Reshaping a nanobody against TatD DNase domain containing 3

The starting design is a 113-residue nanobody, modelled across several helices and the neighboring loops of its target, TatD DNase domain containing 3. All structures and effects on binding described here come from computer prediction, not from experiments.

Target sequence: MRVQFGVDVAFGLHPLFLAQHVPEHLALLAHYLATQRPVAVGECGLDFFVPGLDQAQQEELLLAQLKLARHFDLPVILHIRRSQDRVLKCLRQVRVRGGIAHAFNGSEQQAQAFIDLGFCLGFGGAMTYPGSQRIRRLAANLPLSAIVLETDAPDMVPVWAPDVANVPLNLLRFAEELAVLRQLPLAEVAQATTLNARRVLPGLHVE

Starting nanobody: DVQLQASGGGSVQAGGSLRLSCVASQNLSSFDEIGWYRQVPGSQRERVALILNGRTYYAGSVEGRFTISRDNAKNSIYLQMNNLKPEDSAVYYCRASNRKFYWGQGTQVTVSS

Predicted structure:
Amino acid sequence: MRVQFGVDVAFGLHPLFLAQHVPEHLALLAHYLATQRPVAVGECGLDFFVPGLDQAQQEELLLAQLKLARHFDLPVILHIRRSQDRVLKCLRQVRVRGGIAHAFNGSEQQAQAFIDLGFCLGFGGAMTYPGSQRIRRLAANLPLSAIVLETDAPDMVPVWAPDVANVPLNLLRFAEELAVLRQLPLAEVAQATTLNARRVLPGLHVE
Amino acid sequence: DVQLQASGGGSVQAGGSLRLSCVASQNLSSFDEIGWYRQVPGSQRERVALILNGRTYYAGSVEGRFTISRDNAKNSIYLQMNNLKPEDSAVYYCRASNRKFYWGQGTQVTVSS
């Protein structure tokens, strides 16, 4: 599986496609990580919401990918759905340099635990809905240095941009909402989230 | 691990002033984001003042009355609160963060009419 960030890419085995993964896919992933210099391992993680996905098999697949990320010294892009505490357990078992907890929706305590493990927390379109009170409260109150903005498409490559004026329109809208929630100028929020993304994904190509 | 020790709270009549202090156990200059928050029982903490990358920001309800400052040599964060109002009564918490965030234990401010 391949995830693209502008001209940058990540490789991983997504838990939603668990039935399609065979043991040879981990060997293929290791080969691509070694030869193609991706910015991250991902998207990988745990999905405990979708029925019919074996949780133990998901966890085994995640741990294997964390070992690859550690070996190649690559950050990880995490899929986390109703699985925050189990993902944290896996990260403590196999320590990686950090990465992004994509579309984060957990407690403040869980957020701090991810931050302590070297992760930034991803916020996107859910932050723009008034009914998403937990997500909005997290975006307003977490350390600004721990926040990254991401696009809202379920099968789309996340986009991180260095300049708000050059971002996709939906990402600009998300930056504007974050600025309102934090009571900060748009430029401060855009600069901080861009710097955060570059810190946790040091291989990002910058124009 | 970093510890933040808040102090300087107390009781004051409306129109009065207080200065809150918060002492960090480690080099304060390593933090990107330094702020003061307040909380009344039953409500969420709200940010009242922030230093971010050398710039200061204030909640509208305190702008012009409160001043945040830092003294890196003393590892200290200050909040000067002037022209205090009864609605400023709260527990005040300092916060410092970089990749991790740390909270002080809080100091009570009570403003009587």

Residues are numbered sequentially along each chain, without an antibody numbering scheme. In the binder's CDR2 loop, L52 and Y57 rest against target L184, while R55 forms a salt bridge with target E188. E33 in CDR1 pairs with target R182, and framework residue R47 hydrogen-bonds to the backbone of target R182 and Q183. CDR3 gathers around target P143, with R95, S97 and F101 all touching it.

1. Q: What does Y57→E do in CDR2? A: The mutant scores far below the start. The tyrosine lies against target L184, P185 and E188 and hydrogen-bonds to E188. Glutamate removes the ring and would put a negative charge beside another, which may explain why no reliable binding pose emerges.

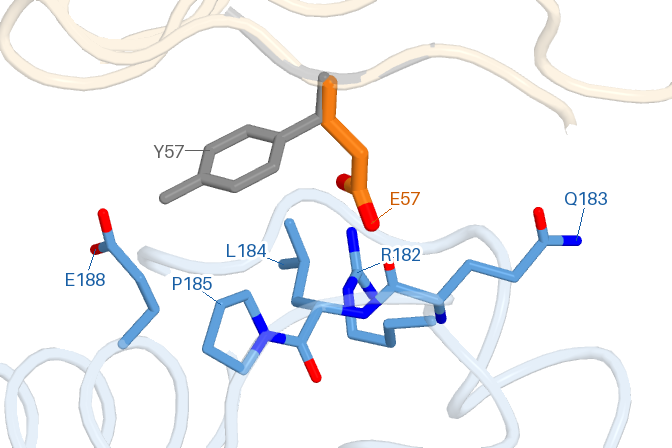
Y57→E overlaid on the earlier pose, with the old side chain gray, the new one orange and target residues, including L184, P185 and E188, blue. These views use one predicted model apiece and draw its polar contacts as dashes; the description keeps to bonds found in a majority of the models.

2. Q: How does F101→L fare in CDR3? A: It is computed to be strongly favorable and becomes the working design. Phenylalanine touches target Q112, I115, L142 and P143. Leucine keeps the P143 contact and adds a hydrogen bond from its own backbone to target Q112, although binder R95 loses touch with the proline. The smaller side chain may let the loop settle more comfortably.

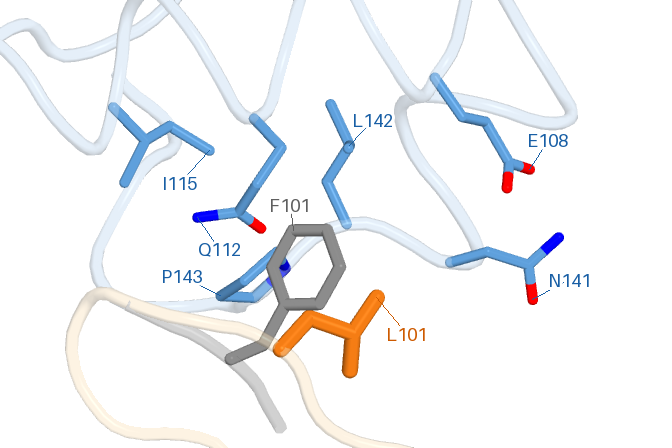
F101→L beside target Q112, I115, L142 and P143.

3. Q: What about R95→L, R99→Y and L101→N together? A: This mutant ranks lower than the working design and is dropped. L95 gives up arginine's hydrogen bond to the backbone of target N141. Binder N101 bonds there instead, and the backbone of Y99 bonds to target Q112, while S97 slips off target P143. New hydrogen bonds evidently do not guarantee a better prediction.

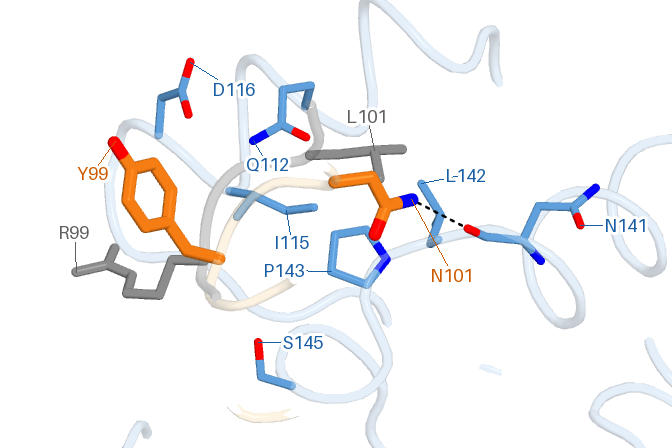
R99→Y and L101→N near target Q112, N141 and P143.

4. Q: What follows from L52→I, Y57→H and S97→D? A: The result is far inferior by the score. Leucine nestles against target L144, L184 and E188, whereas isoleucine only grazes L144 and E188. Histidine still meets target L184 and P185 but loses the hydrogen bond to E188. D97 stays on target P143, so a looser CDR2 fit is a plausible cause, though binder N98 also loses its bond to target S145.

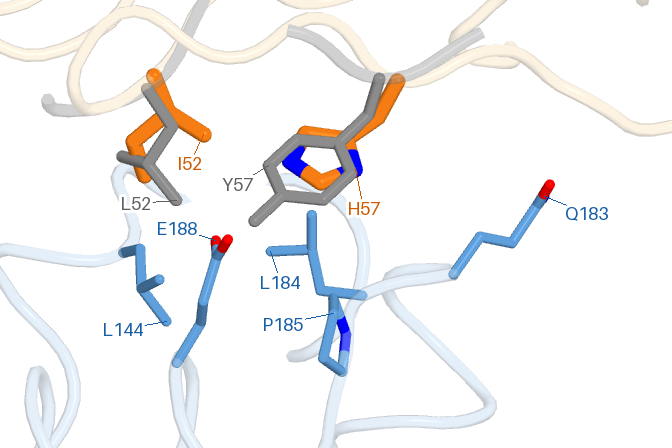
Y57→H and L52→I with target L144, L184, P185 and E188.

5. Q: What is the effect of R95→G alone? A: It ranks much lower, with no dependable pose. Arginine sits near the like charge of target R182, but it also donates a hydrogen bond to the backbone of target N141. Glycine cannot reach that partner and may make CDR3 too flexible.

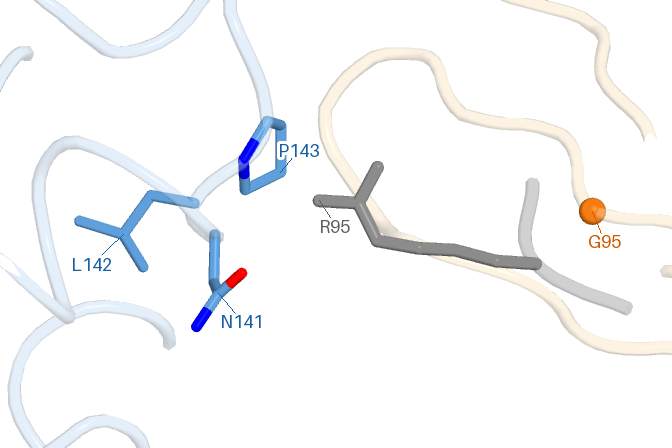
R95→G next to target N141, L142 and P143.

6. Q: How do D32→V, N98→L and K100→R compare? A: They score above the working design, and all three carry forward. R100 keeps lysine's salt bridge to target D116 and now leans on target Q112. L98 preserves the hydrogen bond to target S145, which uses the binder's backbone, and position 32 has no consistent partner before or after. Arginine's longer reach may help, but its contribution is not isolated.

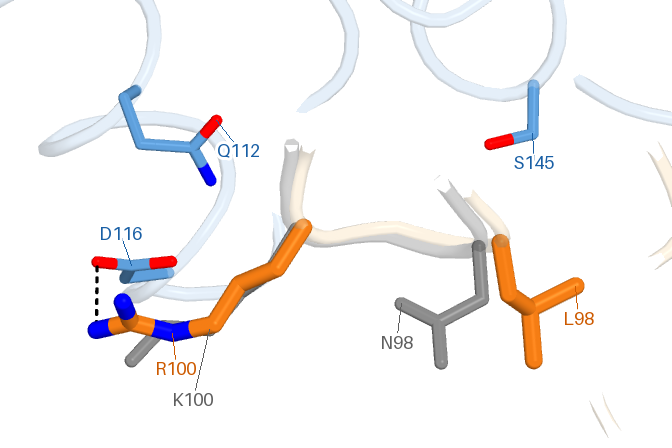
K100→R and N98→L with target Q112, D116 and S145.

7. Q: What happens with R55→K, Y57→H and R99→A? A: The combination is computed to be highly unfavorable, and its placement is uncertain. Alanine removes a positive charge near target R199, but the other changes alter two partners of target E188. Lysine keeps the charge and histidine keeps a ring, yet they may not reproduce the original bonding geometry.

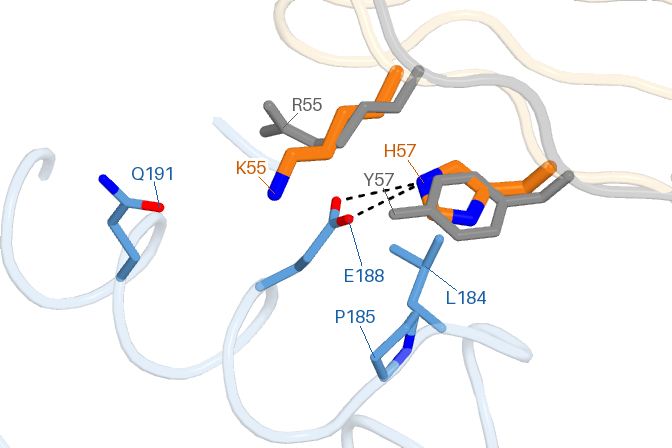
Y57→H and R55→K near target L184, P185 and E188.

8. Q: Where do E33→M, L52→N and R100→K land? A: Far below the working design, without a trustworthy pose. Methionine cannot replace glutamate's salt bridge to target R182 or its hydrogen bond to the backbone of target L144. Asparagine brings a polar group to the greasy patch at target L144 and L184. These seem likelier causes than K100, which earlier designs accommodate.

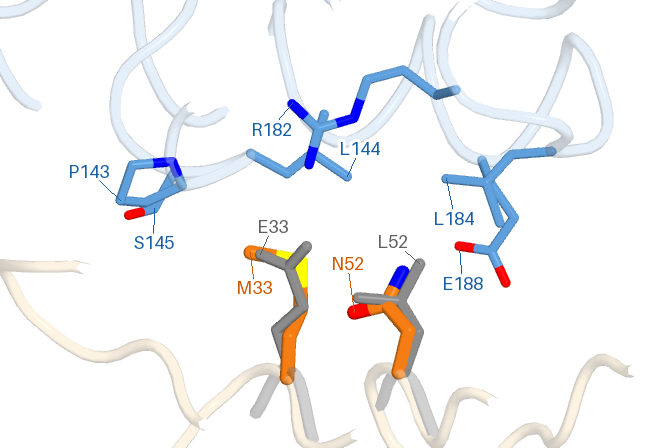
E33→M and L52→N overlaid on the earlier pose, with target L144, R182 and L184.

9. Q: What comes of R55→L, Y57→R and L101→A? A: The mutant ranks far lower. L55 loses the salt bridge to target E188, and R57 retains only target P185 among tyrosine's partners. A101 merely brushes target P143, and binder S97 loses its contact there. The weakened hold on target E188 is a likely contributor.

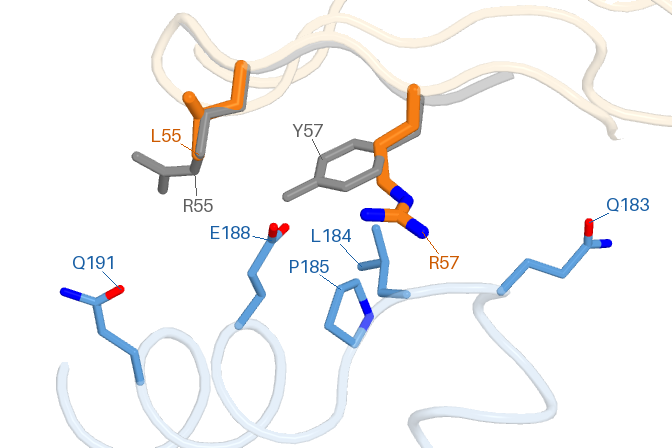
Y57→R and R55→L beside target L184, P185 and E188.

10. Q: And Y57→W, L98→K and R100→S? A: By the score they are greatly inferior, and the model cannot place the nanobody reliably. Tryptophan is bulkier than tyrosine and lacks its hydroxyl for bonding to target E188. Serine cannot form arginine's salt bridge to target D116. Either loss could matter, as could the new lysine.

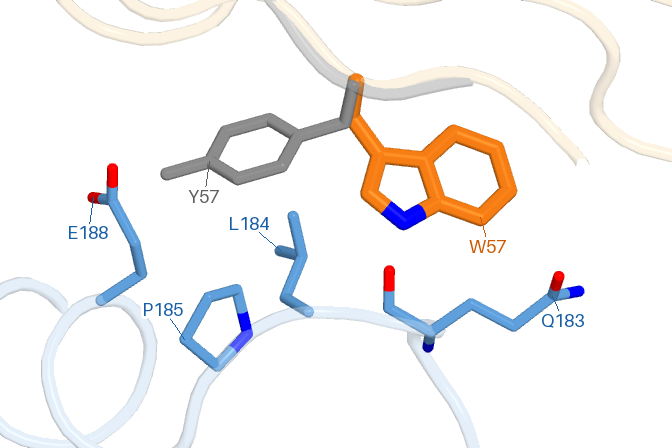
Y57→W overlaid on the earlier pose, with target L184, P185 and E188.

11. Q: How does the design respond to L50→V, N53→Y and S97→A? A: It scores far below the working design. Position 50 still skims target L184, Y53 makes only glancing contacts, and A97 remains against target P143. Binder R47 loses its hydrogen bond to the backbone of target R182, but the contacts otherwise do little to explain so large a drop.

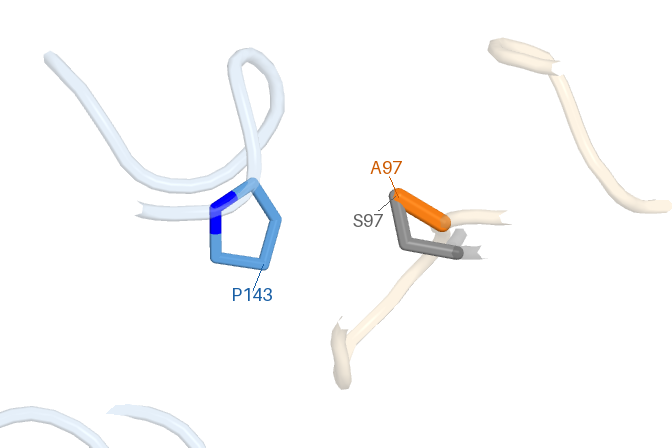
S97→A beside target P143.

12. Q: What do L50→F, R55→G and L101→I produce? A: A much lower rank and no settled pose. Glycine removes the salt bridge to target E188, phenylalanine adds bulk near target L184, and isoleucine alters the shape facing target P143. Their effects cannot be separated.

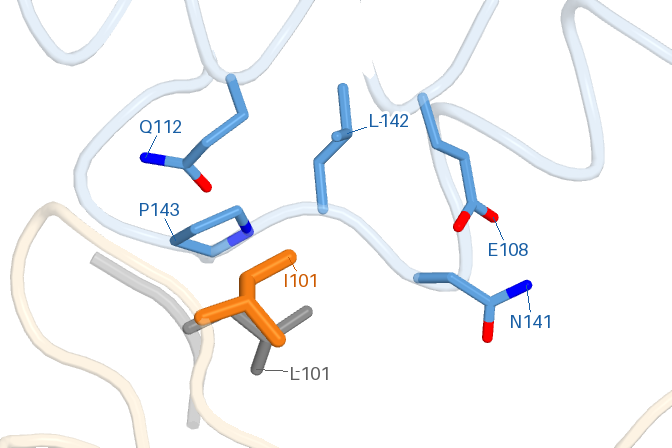
L101→I with target Q112, L142 and P143.

13. Q: What if the changes are E33→Y, N53→Y and R95→Y? A: The set is computed to be very unfavorable, leaving the pose unresolved. N53 has no regular partner, but E33 and R95 hydrogen-bond to the target backbone at L144 and N141, respectively. Bulky neutral rings probably fit these sites poorly, and none can restore the salt bridge to target R182.

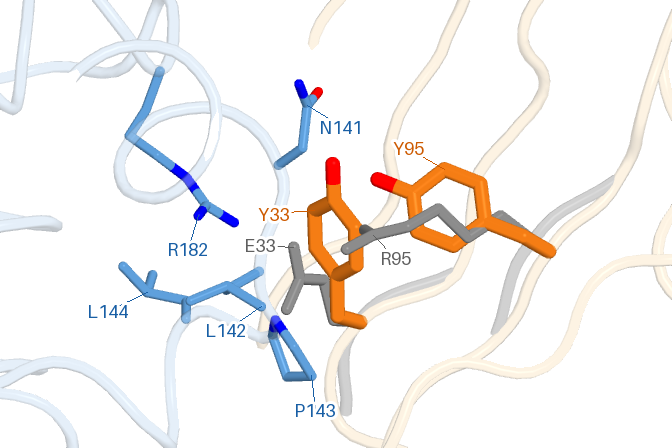
E33→Y and R95→Y overlaid on the earlier pose, with target N141, L144 and R182.

14. Q: How do L50→F, S97→N and L101→G turn out? A: They rank far lower, with no convincing arrangement on the target. S97 and L101 both touch target P143, so changing them together may disturb how CDR3 sits. L50→F also appears in mutant 12, which makes it suspect, though it is never tested alone.

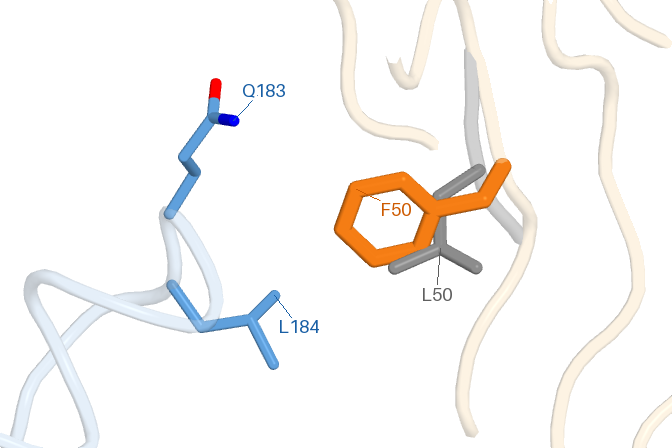
L50→F overlaid on the earlier pose, with target Q183 and L184.

15. Q: What results from L28→F, R99→F and L101→A? A: The mutant is superior by the score, and all three changes are kept. R99 holds a positive charge near target R199, whereas F99 lies against target R199 and S145 and bonds through its backbone to target Q112. F28 has no stable target contact, and A101 only grazes target P143. Binder E33 gains contact with target L144, while S97 and L98 lose their links to target P143 and S145. Trading repulsion for packing may explain the gain, but no change is isolated.

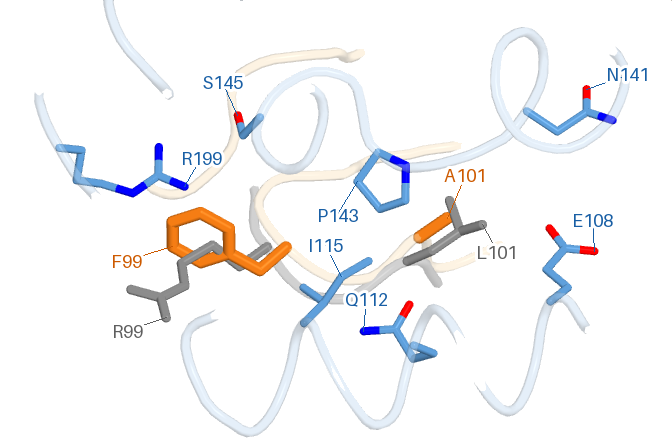
R99→F and L101→A with target Q112, P143, S145 and R199.

Mutant 15 is the best design overall and ranks far above the start, with a confidently predicted interface. It carries L28→F, D32→V, N98→L, R99→F, K100→R and F101→A.

Final nanobody: DVQLQASGGGSVQAGGSLRLSCVASQNFSSFVEIGWYRQVPGSQRERVALILNGRTYYAGSVEGRFTISRDNAKNSIYLQMNNLKPEDSAVYYCRASLFRAYWGQGTQVTVSS

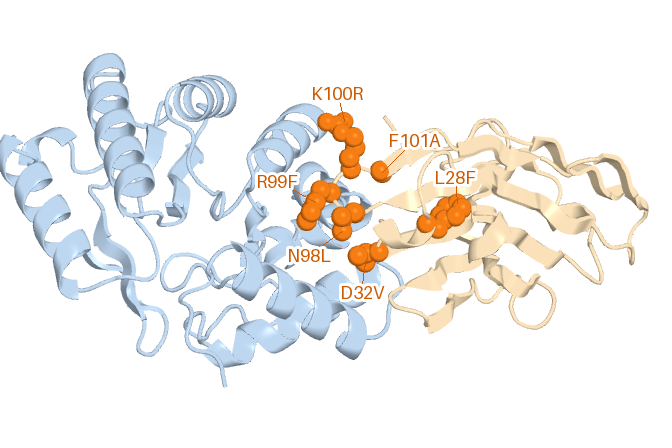
The final complex, with the target pale blue, the binder pale orange and side chains that differ from the start as orange spheres.

For this target, the predictions favor an acidic binder residue at 33 for target R182, leucine at 52 against target L144 and L184, and arginine at 55 and tyrosine at 57 around target E188. They also favor keeping binder R47, which bonds to the target backbone, and R95, although it is not among the final design's main contacts. Of these, only Y57 and R95 are tested individually.

In CDR3, the preferred combination has a neutral aromatic at 99 beside target R199, a positive side chain at 100 for target D116, and a nonpolar residue smaller than phenylalanine, such as leucine or alanine, at 101. The predictions argue against an acid at 57, glycine at 95, and combinations that strip target E188 or R182 of their partners.